Researcher: The target is an antitoxin Xre-like helix-turn-helix domain-containing protein from Pseudomonas, and the binder is an 87-residue minibinder.

Target: MSQAPPARTPSTKDAGAVALRTAVTIMERWKATPKEIENTLRISRSTYSRVKEQGRTVSLDDDQLARISLILNVHGALRTVFDNPENVYGFPRMANDNDFFEGRTPLEIMATGSFINLYETFRRIDALRGAQW

Starting design: QIEKKREMLKDGGFNSPASMMAYVMLFKEEYKDKEEDEGKNLIFRIIEQAEEVLYDMLKDDVEEAKDSDDEEVKKIKEVLDLYKAMQ

Modelled complex:
């Protein structure tokens, strides 16, 4: 007597794929190009394609997971600073004269692929929330 | 309900905020009784971040879609209703 296989349970690799897809979705709402997304998250073109296909898992290292977490944090900071989606999703495309951005957009800086640039971009956006010095 | 959450995953995988939130709800239900595990701490933290982002996106999508008869909007509202019931 054969038994039907059990329904698939969520796995930690599926969780990584969902986390990556969430970050990718955020960046797509920023109107980031595929190249900007790949550079910011340090993922290959094939990984980018795989996460967009149904049911495909991805293997991510700790650096990639940290970059994903920073993108989610940037969104959280933008959500705190701005009260409408137009600004939340639009701000990364706006040229910024801050001494760190120097007339470039936050997206442009994040897309250099530097982890330091990504982290500092988060810090600068997060600093807009309050009187943090 | 788990059955409704699994139904939402059958057609979409991870291709929309609604289907991704359905996955997050299933993931959290499957692992809700487990204590912290060395291999799960980072992924649990990131999933919680993703949960917050996905909730924001779904609310934005409902607010933007003031005409509520579209099938995608109905799916989003269903996911939001399930999510709120879990809280």
């Amino acid at each position: 007597m054969s038994q039907a296989p059990p329904a698939r349970t969520p796995s930690t690799k599926d969780a990584g794929a969902v986390a990556l897809r969430t970050a990718v979705t955020i960046m797509e709402r920023w109107k980031a190009t595929p190249k900007e997304i790949e550079n910011t998250l340090r993922i290959s073109r094939s990984t980018y394609s795989r996460v967009k296909e149904q049911g495909r898992t991805v293997s991510l290292d700790d650096d990639q997971l940290a970059r994903i977490s920073l993108i989610l944090n940037v969104h959280g900071a933008l959500r705190t600073v701005f009260d409408n989606p137009e600004n939340v999703y639009g701000f990364p495309r706006m040229a910024n004269d801050n001494d760190f951005f120097e007339g470039r957009t936050p997206l442009e800086i994040m897309a250099t692929g530097s982890f330091i640039n990504l982290y500092e971009t988060f810090r600068r956006i997060d600093a807009l929330r309050g009187a943090q010095w | 309900q788990i059955e409704k959450k699994r139904e939402m995953l059958k057609d979409g995988g991870f291709n929309s905020p609604a289907s991704m939130m359905a996955y997050v709800m299933l993931f959290k239900e499957e692992y809700k009784d487990k204590e912290e595990d060395e291999g799960k701490n980072l992924i649990f933290r990131i999933i919680e971040q993703a949960e917050e982002v996905l909730y924001d996106m779904l609310k934005d999508d409902v607010e933007e879609a003031k005409d509520s008869d579209d099938e995608e909007v109905k799916k989003i509202k269903e996911v939001l209703d399930l999510y709120k019931a879990m809280q």

How does the binder sit?

Modeller: Every structure and outcome here comes from prediction, not measurement. The binder's second helix and the loop before it, with Phe14, Met20, Tyr23 and Phe27, cover the target from Pro10 to Arg21. Its third helix lays hydrophobic side chains against target Thr22, Ile26, Leu65 and Leu72. Binder Gln49 hydrogen-bonds to target Ser69 and Asn73, while binder Asp56 and Asp60 pair with target Arg79, and Asp61 with target Arg29.

Researcher: With that as the baseline, what does G12P+F14Y+Q49A+V53A do?

Modeller: It is predicted to be harmless. In the binder's loop, Pro12 meets target Arg8, but Tyr14 gives up the phenylalanine's packing. In the third helix, Ala49 loses the glutamine's hydrogen bonds and Ala53 hardly reaches the target. The contacts don't explain why these losses cost so little. The baseline stays.

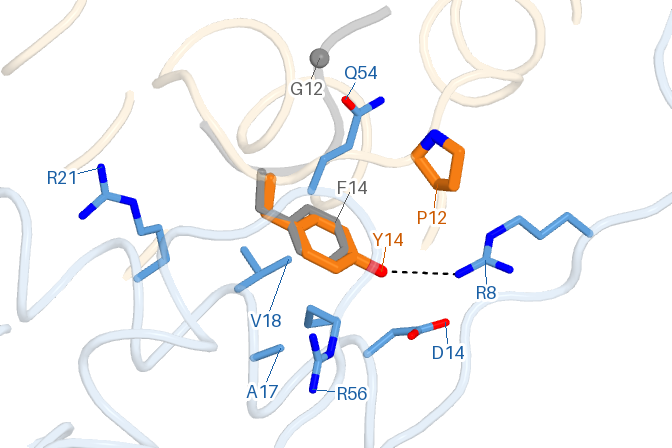
F14Y and G12P, with old side chains in gray, new ones in orange, and target residues including Arg8, Val18 and Arg21 in blue. These views use one predicted model apiece and draw its polar contacts as dashes; the text counts only contacts that most of the models share.

Researcher: What about F14H+P17D+Q49D?

Modeller: That underperforms in silico. Binder Asp17 gains a salt bridge to target Arg29, but Asp49 loses the hydrogen bonds, and the more polar His14 leaves target Asp14, Ala17 and Val18. Since alanine at 49 was tolerated, the missing hydrogen bonds alone seem an unlikely cause.

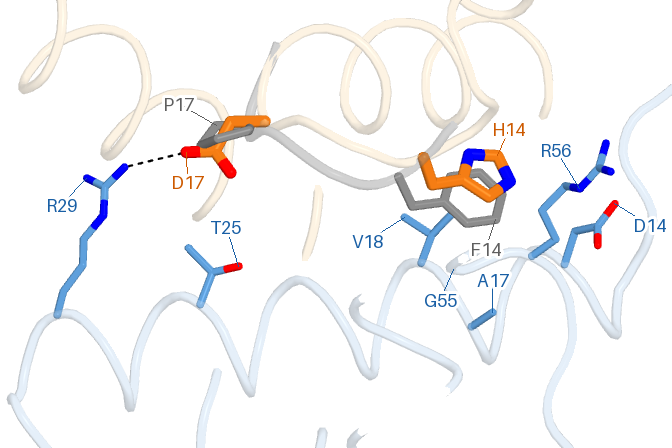
F14H and P17D near target Ala17, Val18 and Arg29.

Researcher: And F14M+E30D+Q49F?

Modeller: I expect a weaker binder. Met14 still contacts target Val18 and Arg21 but covers less than the ring did. The shorter Asp30 falls away from target Pro10, and Phe49 replaces hydrogen bonding with packing on target Leu72 and Asn73. Binder Tyr23 also loses its hydrogen bonds to the target backbone, so the cost may be shared.

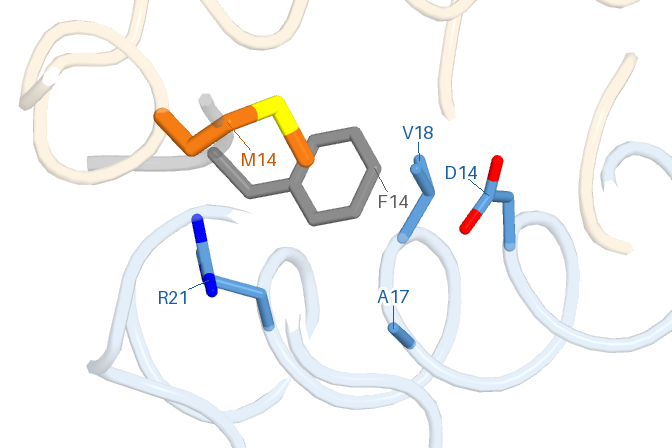
F14M beside target Asp14, Ala17, Val18 and Arg21.

Researcher: How does Y23T+Y31F+L54I+D56G fare?

Modeller: It is computed to be unfavorable. Of the target residues the tyrosine covered, binder Thr23 keeps only Val18. Phe31 lacks the hydroxyl that bonded to the backbone of target Pro10, and Ile54 loosens from target Thr22. Gly56 removes a salt bridge to target Arg79 and is a poor helix former. Any of these could contribute.

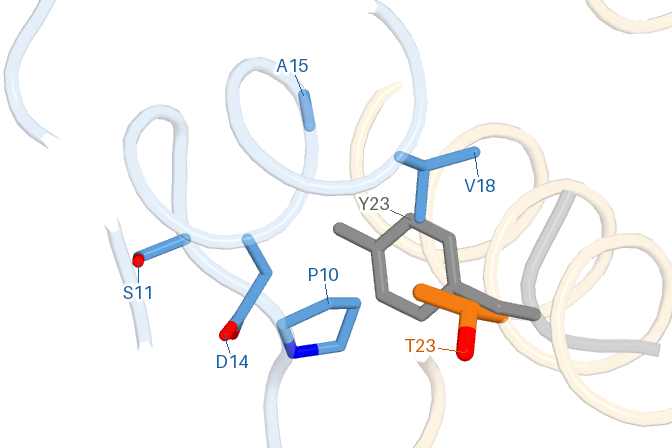
Y23T with target Pro10, Asp14, Ala15 and Val18.

Researcher: What happens with Y23T+V24L+D60E?

Modeller: This outperforms the baseline in silico and replaces it. Binder Val24 only grazed target Val18, whereas the longer Leu24 rests on both Ala15 and Val18. Thr23 now reaches target Pro10 and Asp14 as well as Val18. Glu60 keeps the salt bridge to target Arg79, though it leaves Pro85 and Tyr89. Better coverage of a small hydrophobic patch is a plausible reason, but no edit is tested alone.

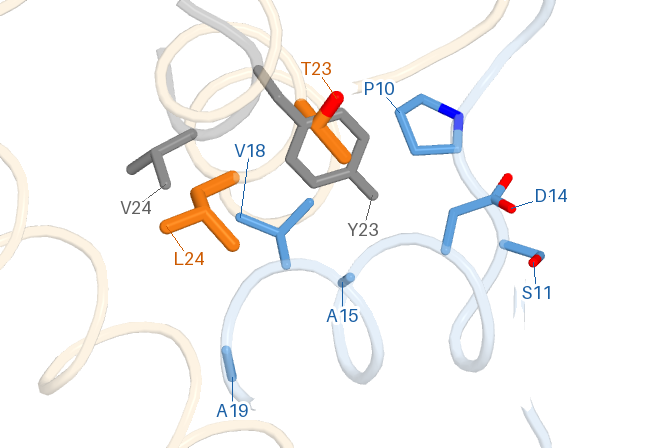
Y23T and V24L against target Pro10, Asp14, Ala15 and Val18.

Researcher: From that new baseline, what does K10R+M20N+L24Q give?

Modeller: It is predicted to be very harmful. The complex has no reliable arrangement, so I can't describe new contacts. Binder Lys10 was peripheral, but Met20 and Leu24 both lay on target Val18. Putting polar amides there probably suits that nonpolar surface poorly.

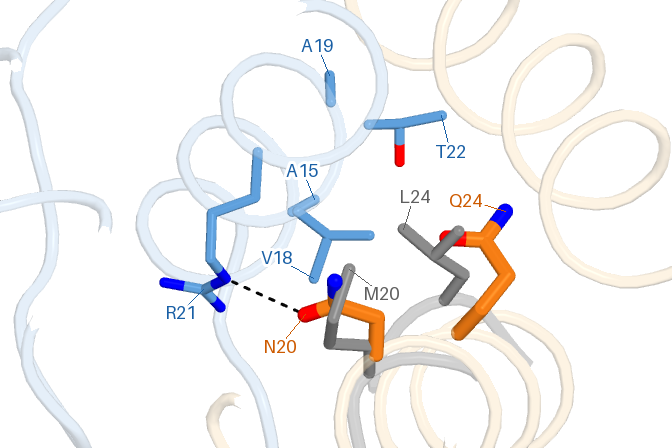
M20N and L24Q with target Ala15, Val18 and Arg21.

Researcher: What of N15E+L24G+E30R+E64D?

Modeller: It underperforms badly in silico. Binder Glu15 still touches target Gln54, Arg30 adds a hydrogen bond to target Thr9, and position 64 had little contact to lose. Gly24 has no side chain to cover target Ala15 and Val18, and neighboring binder Met20 also leaves Val18. That uncovered patch is my main suspect.

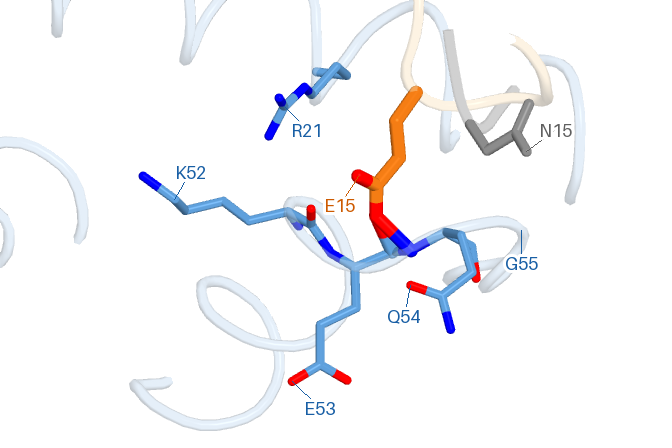
N15E near target Arg21, Gln54 and Gly55.

Researcher: How about R6A+I47W+D56K?

Modeller: The combination is computed to be unfavorable. Binder position 6 was barely engaged. Trp47 makes less contact with target Ala15 than isoleucine did, perhaps because the ring fits poorly between the helices. Lys56 still lies against target Arg79, but puts a positive charge where a salt bridge was.

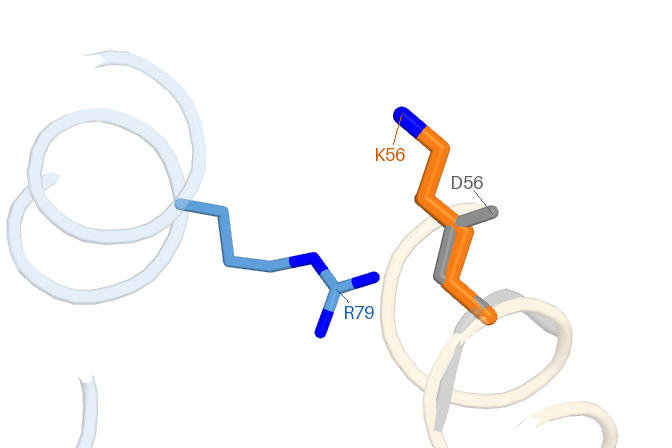
D56K next to target Arg79.

Researcher: And R6K+K10H+F14Y+Y31R?

Modeller: Predicted binding is essentially unchanged, so the baseline holds. Binder Lys6 and His10 touch the target's N-terminal tail, and Arg31 only brushes the target. Tyr14 keeps the phenylalanine's packing and adds hydrogen bonds to the backbone of target Gly55, Arg56 and Thr57. Those extra bonds bring no evident net gain.

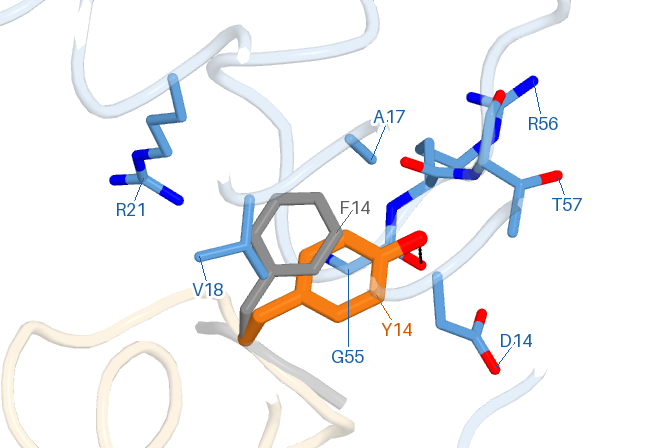
F14Y with target Val18, Arg21, Gly55, Arg56 and Thr57.

Researcher: What comes of L9M+L24H+L42M?

Modeller: A much weaker binder is expected. Both methionines extend their contacts, Met9 to target Arg8 and Met42 to target Leu65 and Ala66. His24, however, loses target Ala15 and Val18. Its polar, rigid ring seems a poor substitute for leucine there.

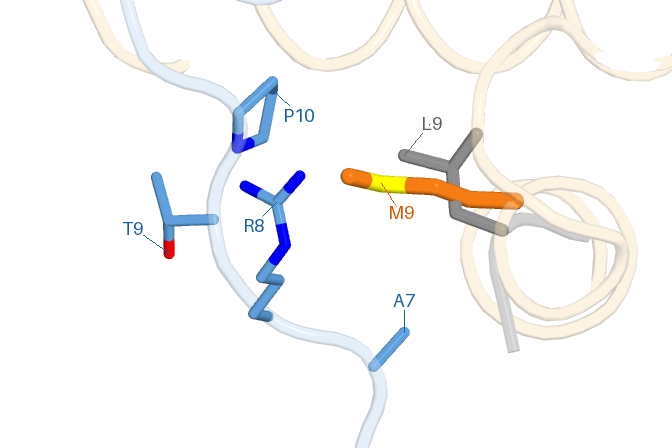
L9M alongside target Ala7, Arg8, Thr9 and Pro10.

Researcher: What does T23F+L26I+A50I do?

Modeller: It is predicted to be harmful. Binder Phe23 adds target Ala15, Ile26 stays on target Pro10, and Ile50 adds target Thr22. Meanwhile binder Leu24 loses target Ala15, and binder Ile43 loses target Leu65. The added bulk may displace neighbors, although the contacts don't settle the cause.

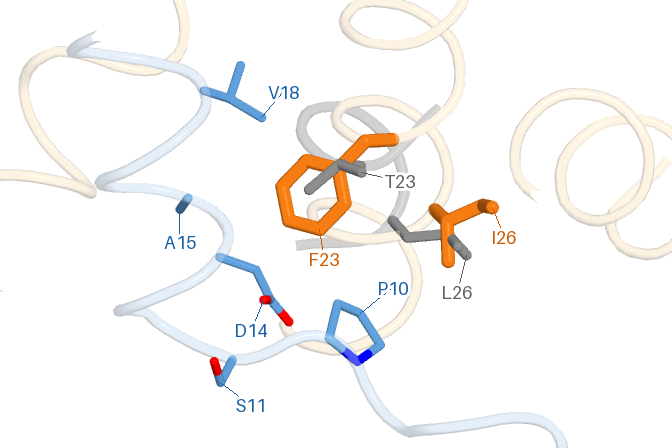
T23F and L26I with target Pro10, Asp14, Ala15 and Val18.

Researcher: And F14N+L26P+L42M+M57R?

Modeller: That is computed to be strongly unfavorable. Binder Asn14 loses the ring's packing on target Ala17, Val18 and Arg56. Pro26 probably distorts the second helix, and both it and Thr23 slip from target Pro10. Met42 does reach target Leu65, but Arg57 trades hydrophobic packing for a like charge beside target Arg29.

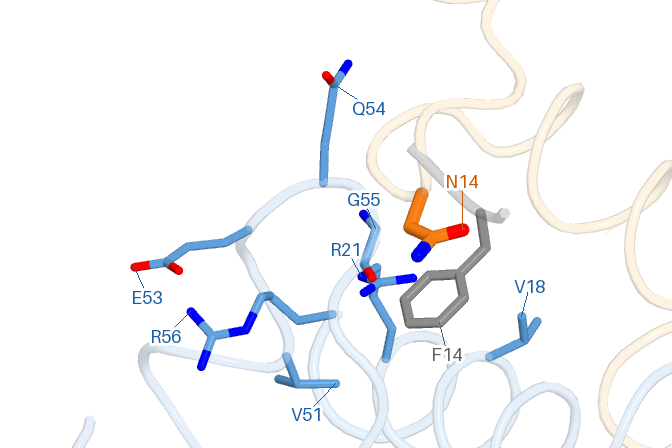
F14N near target Val18, Arg21, Gln54 and Gly55.

Researcher: How does T23L+F27Y+E51A+M57I compare?

Modeller: It comes out level in silico and isn't carried forward. Binder Leu23 adds target Ala15, and Tyr27 hydrogen-bonds to target Thr12. Ile57 keeps target Ile26 but loses Thr25 and Arg29, while position 51 has no lasting contact either way. The gains and losses may cancel.

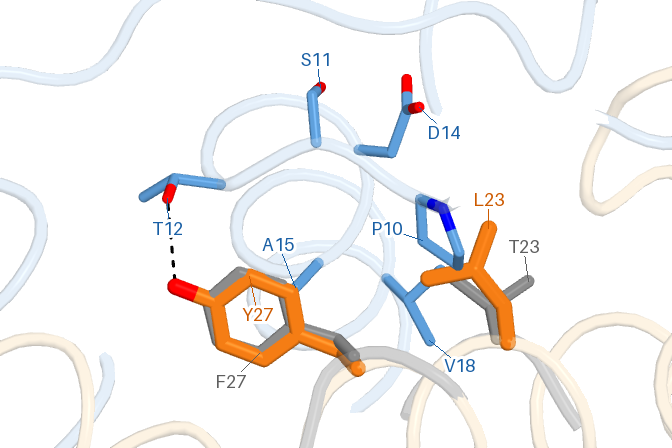
F27Y and T23L by target Pro10, Thr12, Ala15 and Val18.

Researcher: What about R6E+D11T+M57L?

Modeller: This is predicted to be harmless, with no gain to keep. Binder positions 6 and 11 give up only glancing contacts. Leu57 holds target Ile26 and Arg29, suggesting that another aliphatic side chain can stand in for methionine. Binder Glu60 gains bonds to target Arg29 and Tyr89, while binder Phe14 loses its backbone bond to target Arg21.

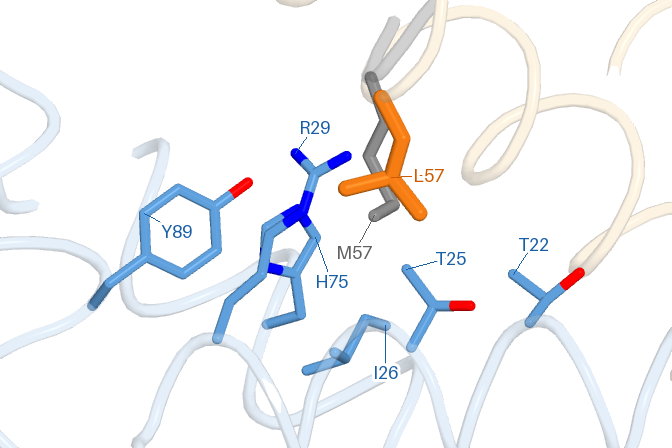
M57L with target Thr25, Ile26 and Arg29.

Researcher: What is the outcome of M20Y+L24M+Q49N+D56E?

Modeller: It is expected to be a far weaker binder, though much looks preserved. Binder Tyr20 and Met24 touch the same target residues as before, and Glu56 still pairs with target Arg79. The shorter Asn49 keeps target Asn73 but loses Ser69, and binder Phe14 loses target Val18 and its bond to Arg21. Altered shape around Val18 may matter, but these contacts don't fully explain so large a drop.

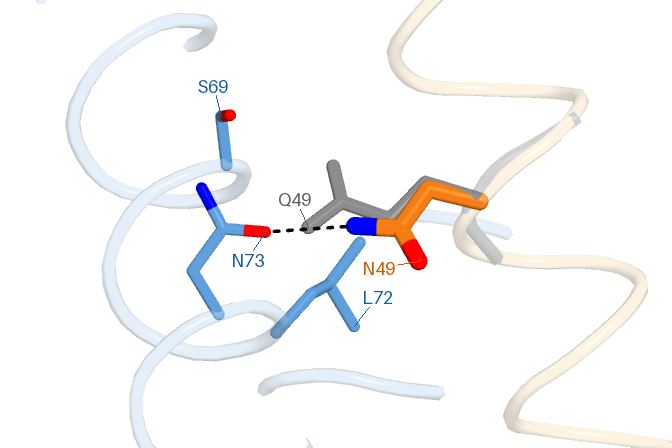
Q49N beside target Ser69, Leu72 and Asn73.

Researcher: And R6K+I46V+K59E+S68K?

Modeller: This is computed to be favorable and becomes the baseline. Binder Val46 keeps target Leu65 and trades Ser69 for Ile68. Nearby, binder Leu42, Ile47 and Gln49 gain packing on target Leu65, Gly16 and Ser69, respectively. The smaller side chain may let the third helix sit more snugly. Binder Lys6, Glu59 and Lys68 make no lasting target contact, but could contribute indirectly.

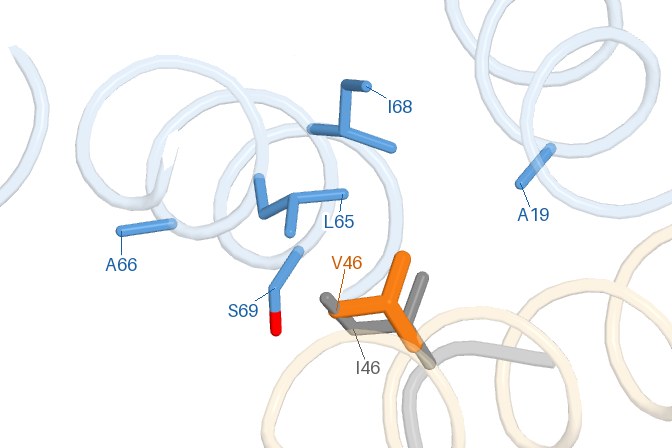
I46V among target Ala19, Leu65, Ile68 and Ser69.

Researcher: What does L54H+M57I+D61W do to that baseline?

Modeller: It underperforms in silico. Binder His54 loosens from target Thr22, Ile57 only skims the surface around target Ile26, and Trp61 gives up the salt bridge to target Arg29, though binder Glu60 forms one instead. Isoleucine at 57 was tolerated earlier, so the other edits, or the combination, are likelier causes.

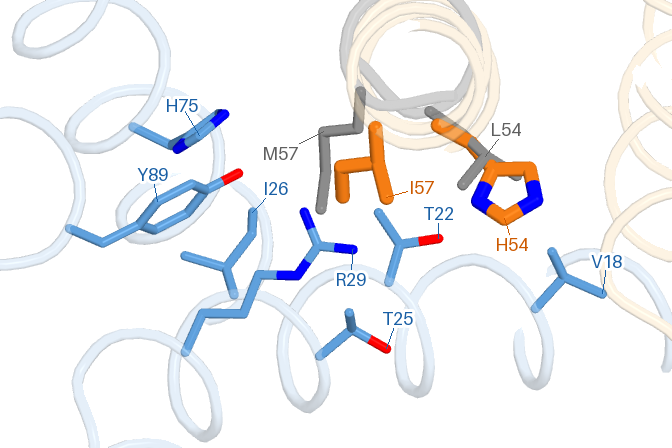
M57I and L54H near target Thr22, Ile26 and Arg29.

Researcher: Which design is best overall?

Modeller: The one carrying Y23T+V24L+D60E and R6K+I46V+K59E+S68K. It outperforms the start in silico, and its interface is modelled with confidence.

Final design: QIEKKKEMLKDGGFNSPASMMATLMLFKEEYKDKEEDEGKNLIFRVIEQAEEVLYDMLEEDVEEAKDKDDEEVKKIKEVLDLYKAMQ

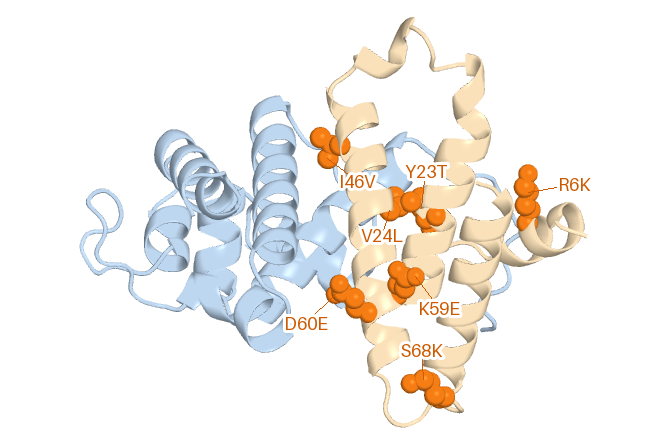
The final complex, with the target in pale blue, the binder in pale orange and side chains that differ from the start as orange spheres.

Researcher: What does this target want from a binder?

Modeller: The predictions favor well-fitted hydrophobic coverage of target Ala15 and Val18, with the caution that edits always came in groups. Leucine is preferred at binder position 24, since every step replacing it fell sharply, even with methionine. Around it they favor Met20, phenylalanine or tyrosine at 14 and 27, and threonine or leucine at 23.

On the binder's third helix, they favor modest nonpolar side chains: Val46 on target Leu65 and Ile68, Ile47 on Ala15, Ala50 on Ala19, Leu54 on Thr22, and methionine or leucine at 57 on Ile26. Binder Gln49 suits target Ser69 and Asn73, though alanine was tolerated. Acidic side chains, Asp56, Glu60 and Asp61, complement target Arg79 and Arg29.

The predictions argue against polar residues over target Val18, positive charges facing Arg29 or Arg79, glycine or proline within the contacting helices, and extra bulk at binder positions 47 and 50. Added contacts alone do not reliably improve predicted binding.